User: What surface of the bacterial addiction module toxin RelE does this minibinder cover?
Target: MKLNEPRQVIPTTPYKKDLKSIKKQKKDLELLKEILNKLRVDEPLPQNNLDHNLKGSYHTCRECHITPDWLLIYEKIPGKLVLHRTGSHAKLFEKNRK
Starting binder: MKYKDMTEEQLLEALRLFLKYMETDDEEAEKGGVIVDDVIEKAGHDLFEVLHDLLSASDEEAEKIFLEVVKDYQ

In silico complex, binder last:
């Protein structure tokens, strides 16, 4: 585990829009925050979060589950944690983004 | 971009534009968001933490949070 310096978190505009939608759904944003705090210091996520690599247009990204139907799509690059999307599988993958 | 000449009221308007139009492809929402991001960072605050708080709070509470950040910026 690398704890010397947390990653700089980079929220994208699509992520910010998704987050506002999640707030309107009254989901518990503390759960998302807990996962993000682990990711920014490279702490391994518990198995229940189903953290894994994505394929296709998101091949540089990973996906994890905040809850069973609440996903976070993120990307780690040197020193940074880029937040791409968050929300239900249907919402995030209905729109074809290439 | 430098926003040091903006009043607290003008900076709050940038936040309101950002929050109001966040769910659209509106160019004004992006401009508001650029201003908000820059103010947070130049005030020496953690962009991720502040944005998360702003977007998870009610619009009224988000304005209060942002005003505290603005005080550190100016």
């Amino acid at each position: 585990m690398k704890l010397n310096e947390p990653r700089q978190v980079i929220p994208t505009t699509p992520y910010k829009k998704d987050l506002k939608s999640i707030k309107k759904q009254k989901k518990d944003l503390e759960l998302l925050k807990e996962i993000l705090n682990k990711l920014r210091v490279d702490e391994p996520l518990p198995q229940n979060n189903l953290d894994h690599n994505l394929k296709g247009s998101y091949h540089t990204c990973r996906e994890c589950h905040i809850t069973p139907d609440w996903l976070l799509i993120y990307e780690k690059i040197p020193g940074k944690l880029v937040l791409h999307r968050t929300g239900s599988h249907a919402k995030l993958f209905e729109k074809n983004r290439k | 971009m430098k926003y040091k000449d903006m009043t607290e009221e003008q900076l709050l308007e940038a936040l309101r534009l950002f929050l109001k139009y966040m769910e659209t492809d509106d160019e004004e929402a992006e401009k508001g968001g650029v201003i908000v991001d820059d103010v947070i960072e130049k005030a020496g605050h953690d962009l991720f933490e502040v944005l998360h708080d702003l977007l998870s709070a009610s619009d009224e509470e988000a304005e209060k949070i942002f005003l505290e950040v603005v005080k550190d910026y100016q």

Expert: It covers a mostly helical face. The target's K16, K17, K20, K23, K24, K33 and R40 make it strongly positive, while V9, P11, L19, L29 and L36 offer nonpolar surface. Every structure here, and every gain, loss or tie, is a computed estimate rather than a measurement.

User: What happens with M22->D and E23->Y in the binder's loop?

Expert: The design scores level with the start, which remains the working design. Binder M22 lies against target K16, K17 and K20, and binder E23 forms a salt bridge with target K24. Neither replacement holds a contact, though binder Y21 now meets target K20, perhaps compensating.

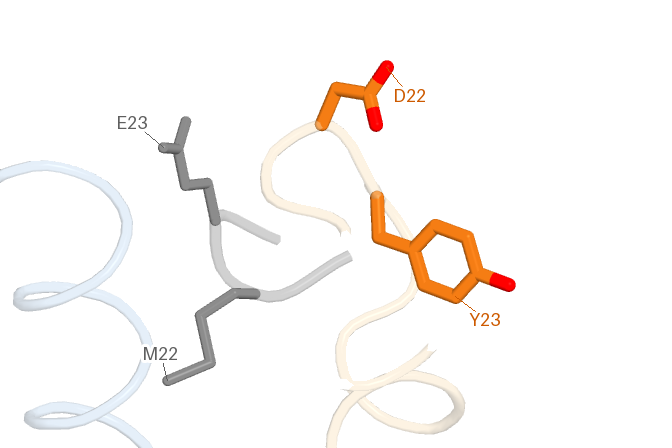
M22->D and E23->Y, with the old binder overlaid on the new pose; close-ups show old side chains gray, new ones orange and any target residues blue. Here and below, any dashes link polar atoms that lie close in one sampled model; the text counts only contacts that most of the models share.

User: And E23->K with D37->M?

Expert: This design is predicted to bind more weakly and is set aside. It cannot be placed reliably on the target. Both mutations remove acids, which pair with target K24 and K16 respectively, and one adds a lysine, so a poorer charge match is plausible.

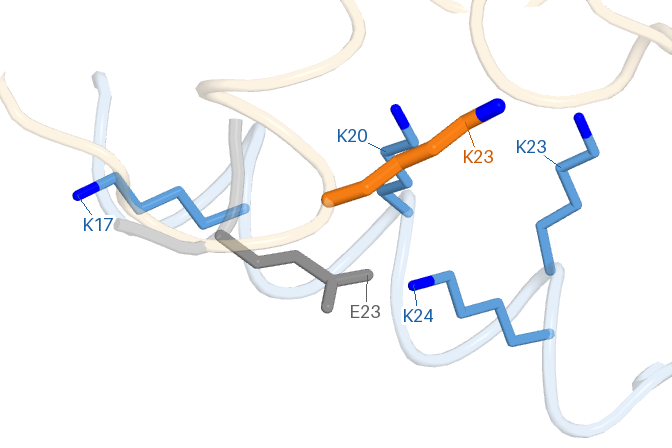
E23->K overlaid on the earlier pose, near target K17, K20, K23 and K24.

User: What about V34->D and F48->L?

Expert: The pair scores above the start and becomes the working design. In the binder's third helix, F48 spans target V9, K33, L36 and R40, whereas leucine keeps only L36, and binder L51 gains target K16. Position 34, in the second helix, has no lasting contact either way. Added negative charge or easier seating may help, but the two cannot be separated.

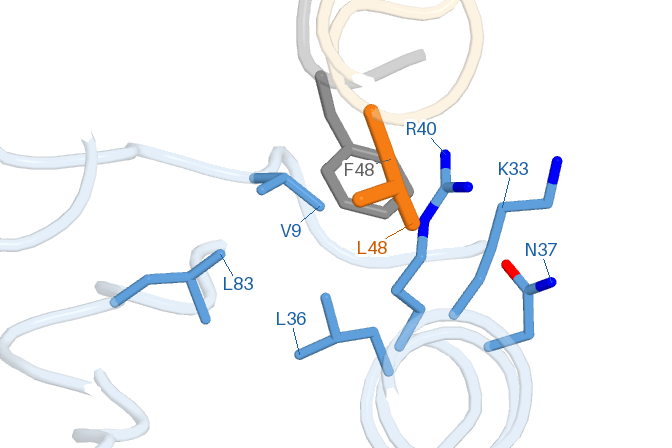
F48->L among target V9, K33, L36 and R40.

User: Suppose D37->E is combined with L48->F?

Expert: That gives a poorer predicted binder, so both are dropped. Binder E37 keeps the salt bridge to target K16, and the ring at 48 recovers its broad contacts. However, binder F18 loses target K16, and binder L51 loses target P11 and K16. Bulkier side chains may push their neighbors off the surface.

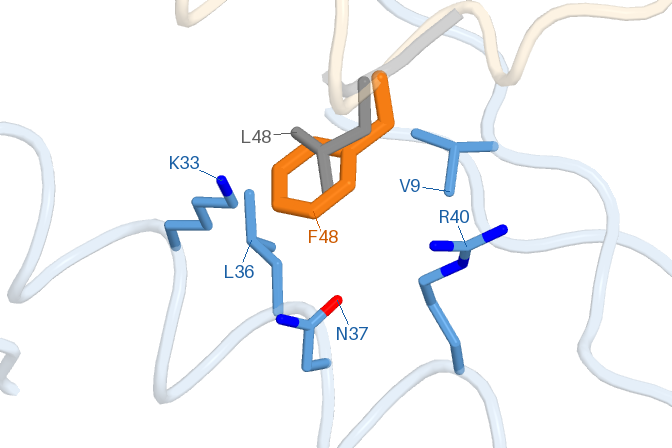
L48->F beside target V9, K33, L36 and R40.

User: How do D46->E and L51->Y fare?

Expert: They score far below the working design, with no dependable pose. Beforehand, binder D46 pairs with target R40 from a loop, and binder L51 rests against target P11 and K16. Tyrosine may be too large there, or the longer acid may misalign the salt bridge.

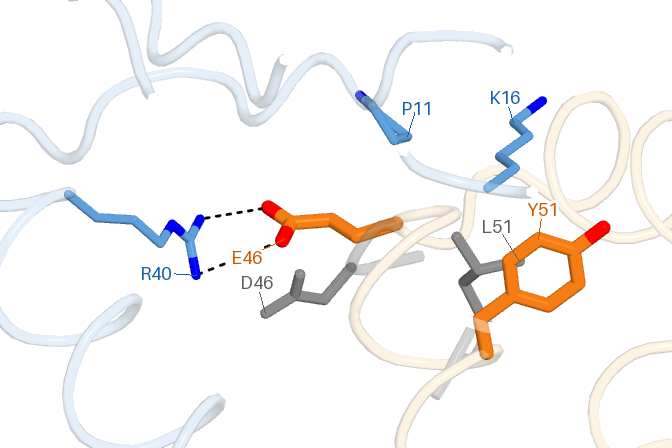
L51->Y and D46->E with target P11, K16 and R40.

User: What do E41->D and A57->F do?

Expert: Predicted binding is much weaker, and the working design stands. Binder E41 hydrogen-bonds to target Q8, while binder A57, in a loop, only grazes target K23. A shorter acid could fall short and a ring could crowd the loop, but the new pose is too uncertain to tell.

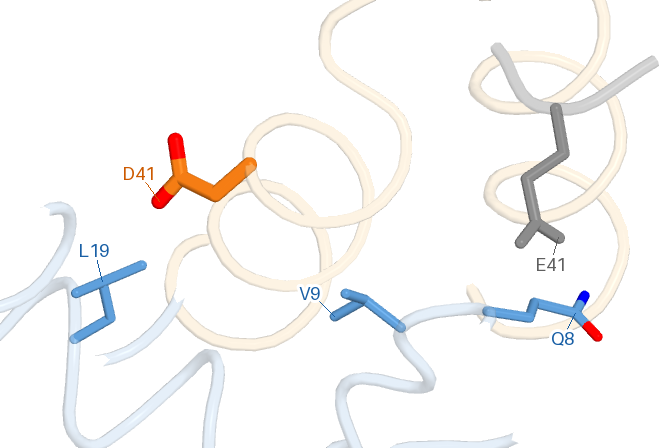
E41->D overlaid on the earlier pose, with target Q8, V9 and L19.

User: And M22->E with L55->V?

Expert: This is a better predicted binder, and both mutations carry forward. Binder position 22 trades contact with target K20 for a salt bridge to K24. In the third helix, binder L55 touches target L19 and has a backbone hydrogen bond to K23; valine instead nestles among target L19, K20, K23 and L29. Either the charge pair or the compact fit could be responsible.

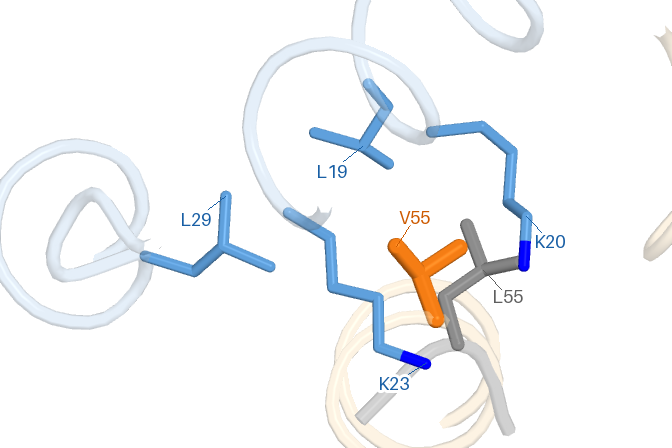
L55->V among target L19, K20, K23 and L29.

User: What comes of E22->L and E41->D?

Expert: The design scores about the same and is not adopted. Binder L22 gives up target K24 to lie along K16, K17 and K20, while binder E23 picks up salt bridges to target K20 and K24. Binder D41 loses a faint touch on target Q8 and V9. Its tolerance here points toward A57->F as the earlier problem, although the background differs.

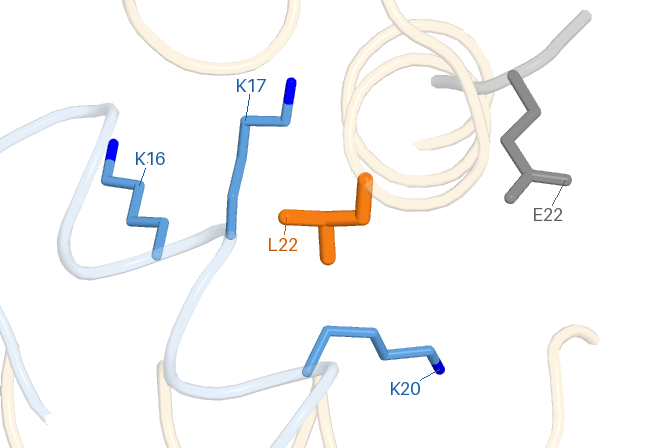
E22->L by target K16, K17 and K20, with the old binder overlaid on the new pose.

User: What about F18->I alone?

Expert: It scores far below the working design and is discarded. Binder F18, in the first helix, lies against target K16, and with isoleucine no trustworthy complex emerges. A flat ring probably suits the lysine's hydrocarbon stem better than a branched chain does, and it may also support the binder's fold.

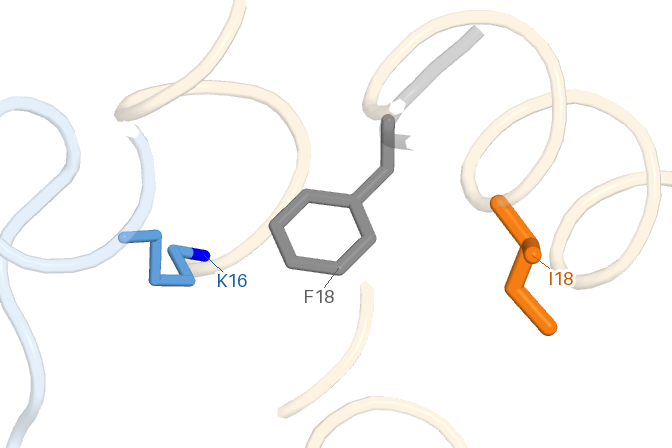
F18->I overlaid on the earlier pose, beside target K16.

User: And the binder's L19->K?

Expert: It is predicted to bind more tightly and joins the working design. The leucine touches target K20 and makes a backbone hydrogen bond to it, while the lysine has no stable partner. Elsewhere, binder D53 gains a salt bridge to target K33, and binder A57 loses its backbone bond to target K23. The local contacts do not explain the gain.

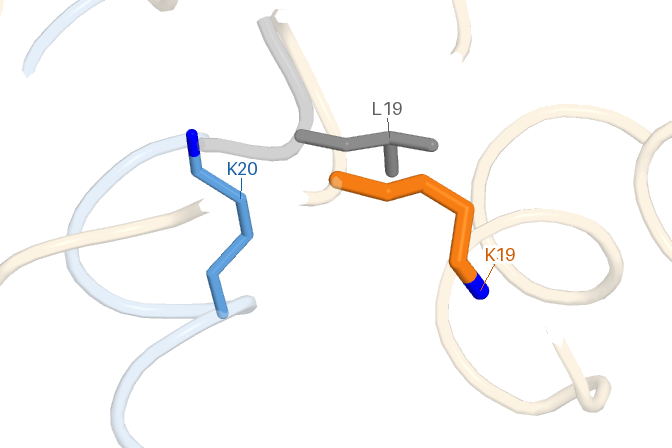
Binder L19->K near target K20.

User: How about Y21->G with H52->I?

Expert: Together they score above the working design, and both are kept. Binder Y21 leans on target K17 and K20, whereas glycine only brushes K20. In the third helix, binder H52 hydrogen-bonds to target Y15 and touches L19 and L32; isoleucine fits against target L29, L32 and K33. A nonpolar side chain plausibly suits those leucines, though a more flexible loop may also contribute.

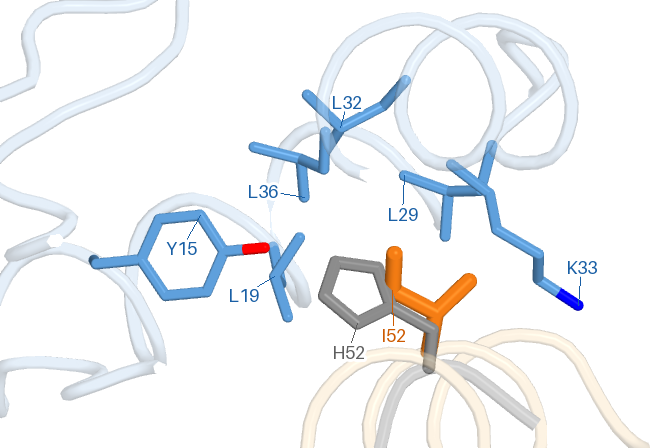
H52->I among target Y15, L19, L29, L32, K33 and L36.

User: What follows from F18->L and L47->F?

Expert: The result is a far poorer predicted binder with no reliable pose, so neither stays. Binder F18 rests on target K16 and K20, with a backbone hydrogen bond to K20, and binder L47 touches target P11. Losing the ring at 18 echoes the isoleucine result, but extra bulk at 47 could also hurt.

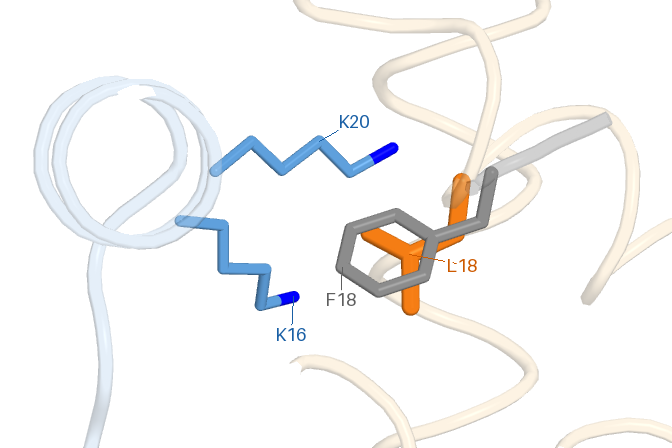
F18->L beside target K16 and K20.

User: And E23->D with T24->S?

Expert: Predicted binding is essentially unchanged, and the working design stays. Binder E23 only skims target K24, binder T24 has no firm partner, and neither replacement finds one. These conservative loop mutations seem to have little to disturb.

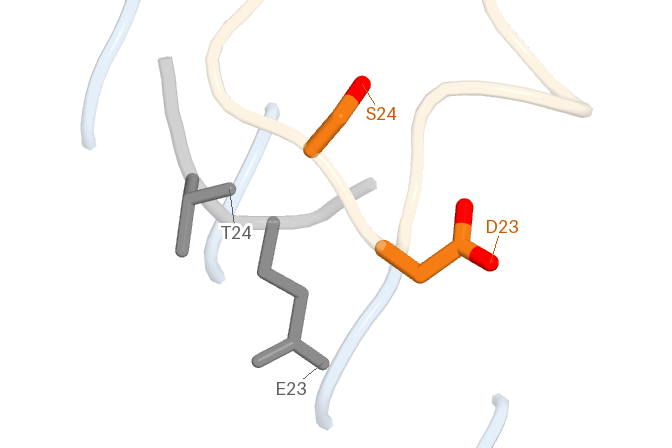
E23->D and T24->S, with the old binder overlaid on the new pose.

User: What does D53->A do?

Expert: It scores below the working design, so the aspartate stays. From the third helix, binder D53 pairs with target K33 despite sitting near the like-charged target E30. Alanine removes both interactions, while binder L51 loses target L19 and binder I52 loses target L32. The salt bridge appears to outweigh the repulsion.

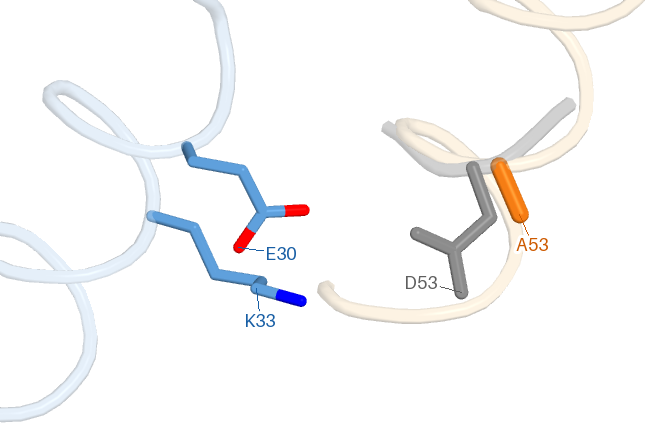
D53->A near target E30 and K33.

User: What about K42->R and E68->K?

Expert: The design scores on a par with the working design and is not taken up. These binder positions, in the second and fourth helices, make no persistent target contact before or after, which may be why even a charge reversal is tolerated.

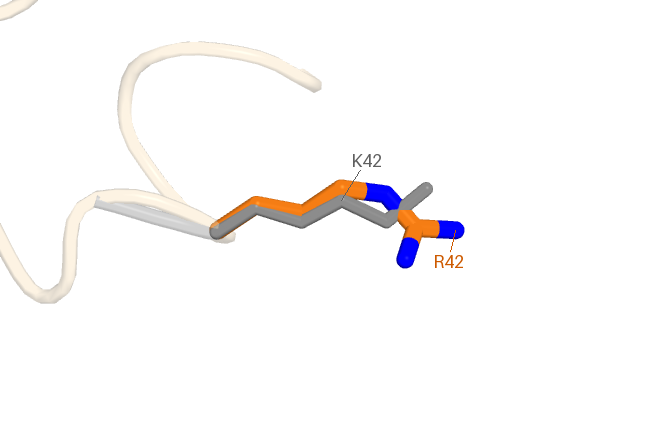
A close-up of binder K42->R.

User: And E23->D with L48->F?

Expert: The pair is predicted to bind more weakly and is left out. Binder D23 swaps a slight touch on target K24 for contact with S21 and a salt bridge to K91. Phenylalanine meets the same target V9, L36 and R40 as leucine, but binder I52 takes over target L19 from binder L51. Since E23->D is neutral alongside T24->S, the ring is the likelier cause.

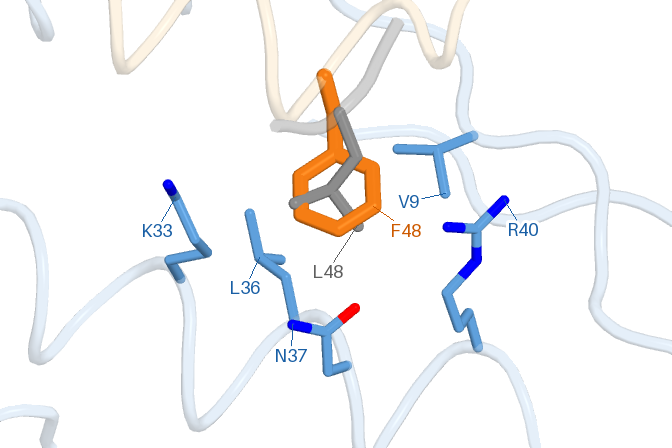
L48->F next to target V9, K33, L36 and R40.

User: Which design comes out best overall?

Expert: The one carrying L19->K, Y21->G, M22->E, V34->D, F48->L, H52->I and L55->V scores far above the start, with a confidently modelled interface.
Final binder: MKYKDMTEEQLLEALRLFKKGEETDDEEAEKGGDIVDDVIEKAGHDLLEVLIDLVSASDEEAEKIFLEVVKDYQ

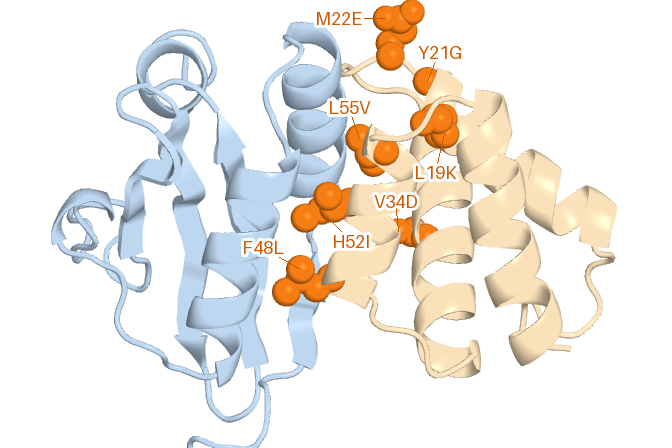
The final complex, with the target pale blue, the binder pale orange and side chains that differ from the start as orange spheres.

User: What does this target want from a binder?

Expert: The predictions favor an aliphatic strip bordered by acids. Binder L47, L48, L51, I52 and V55 cover target V9, P11, L19, L29, L32 and L36, and an aromatic F18 lies against target K16 and K20.

Around them, binder D25 and E30 pair with target K17, D34 and D37 with target K16, D46 with target R40, and D53 with target K33. Binder E41 and E49 add hydrogen bonds to target Q8 and N37. Among these polar residues, only D53 is tested alone.

The predictions disfavor losing the ring at binder position 18 or the acid at 53. Designs that introduce rings at 47, 48, 51 or 57 also score lower, although each includes a second mutation. Positions 22 to 24, 42 and 68 look more forgiving, so the priority is compact nonpolar side chains along the third helix, with acids facing the target's positive charges.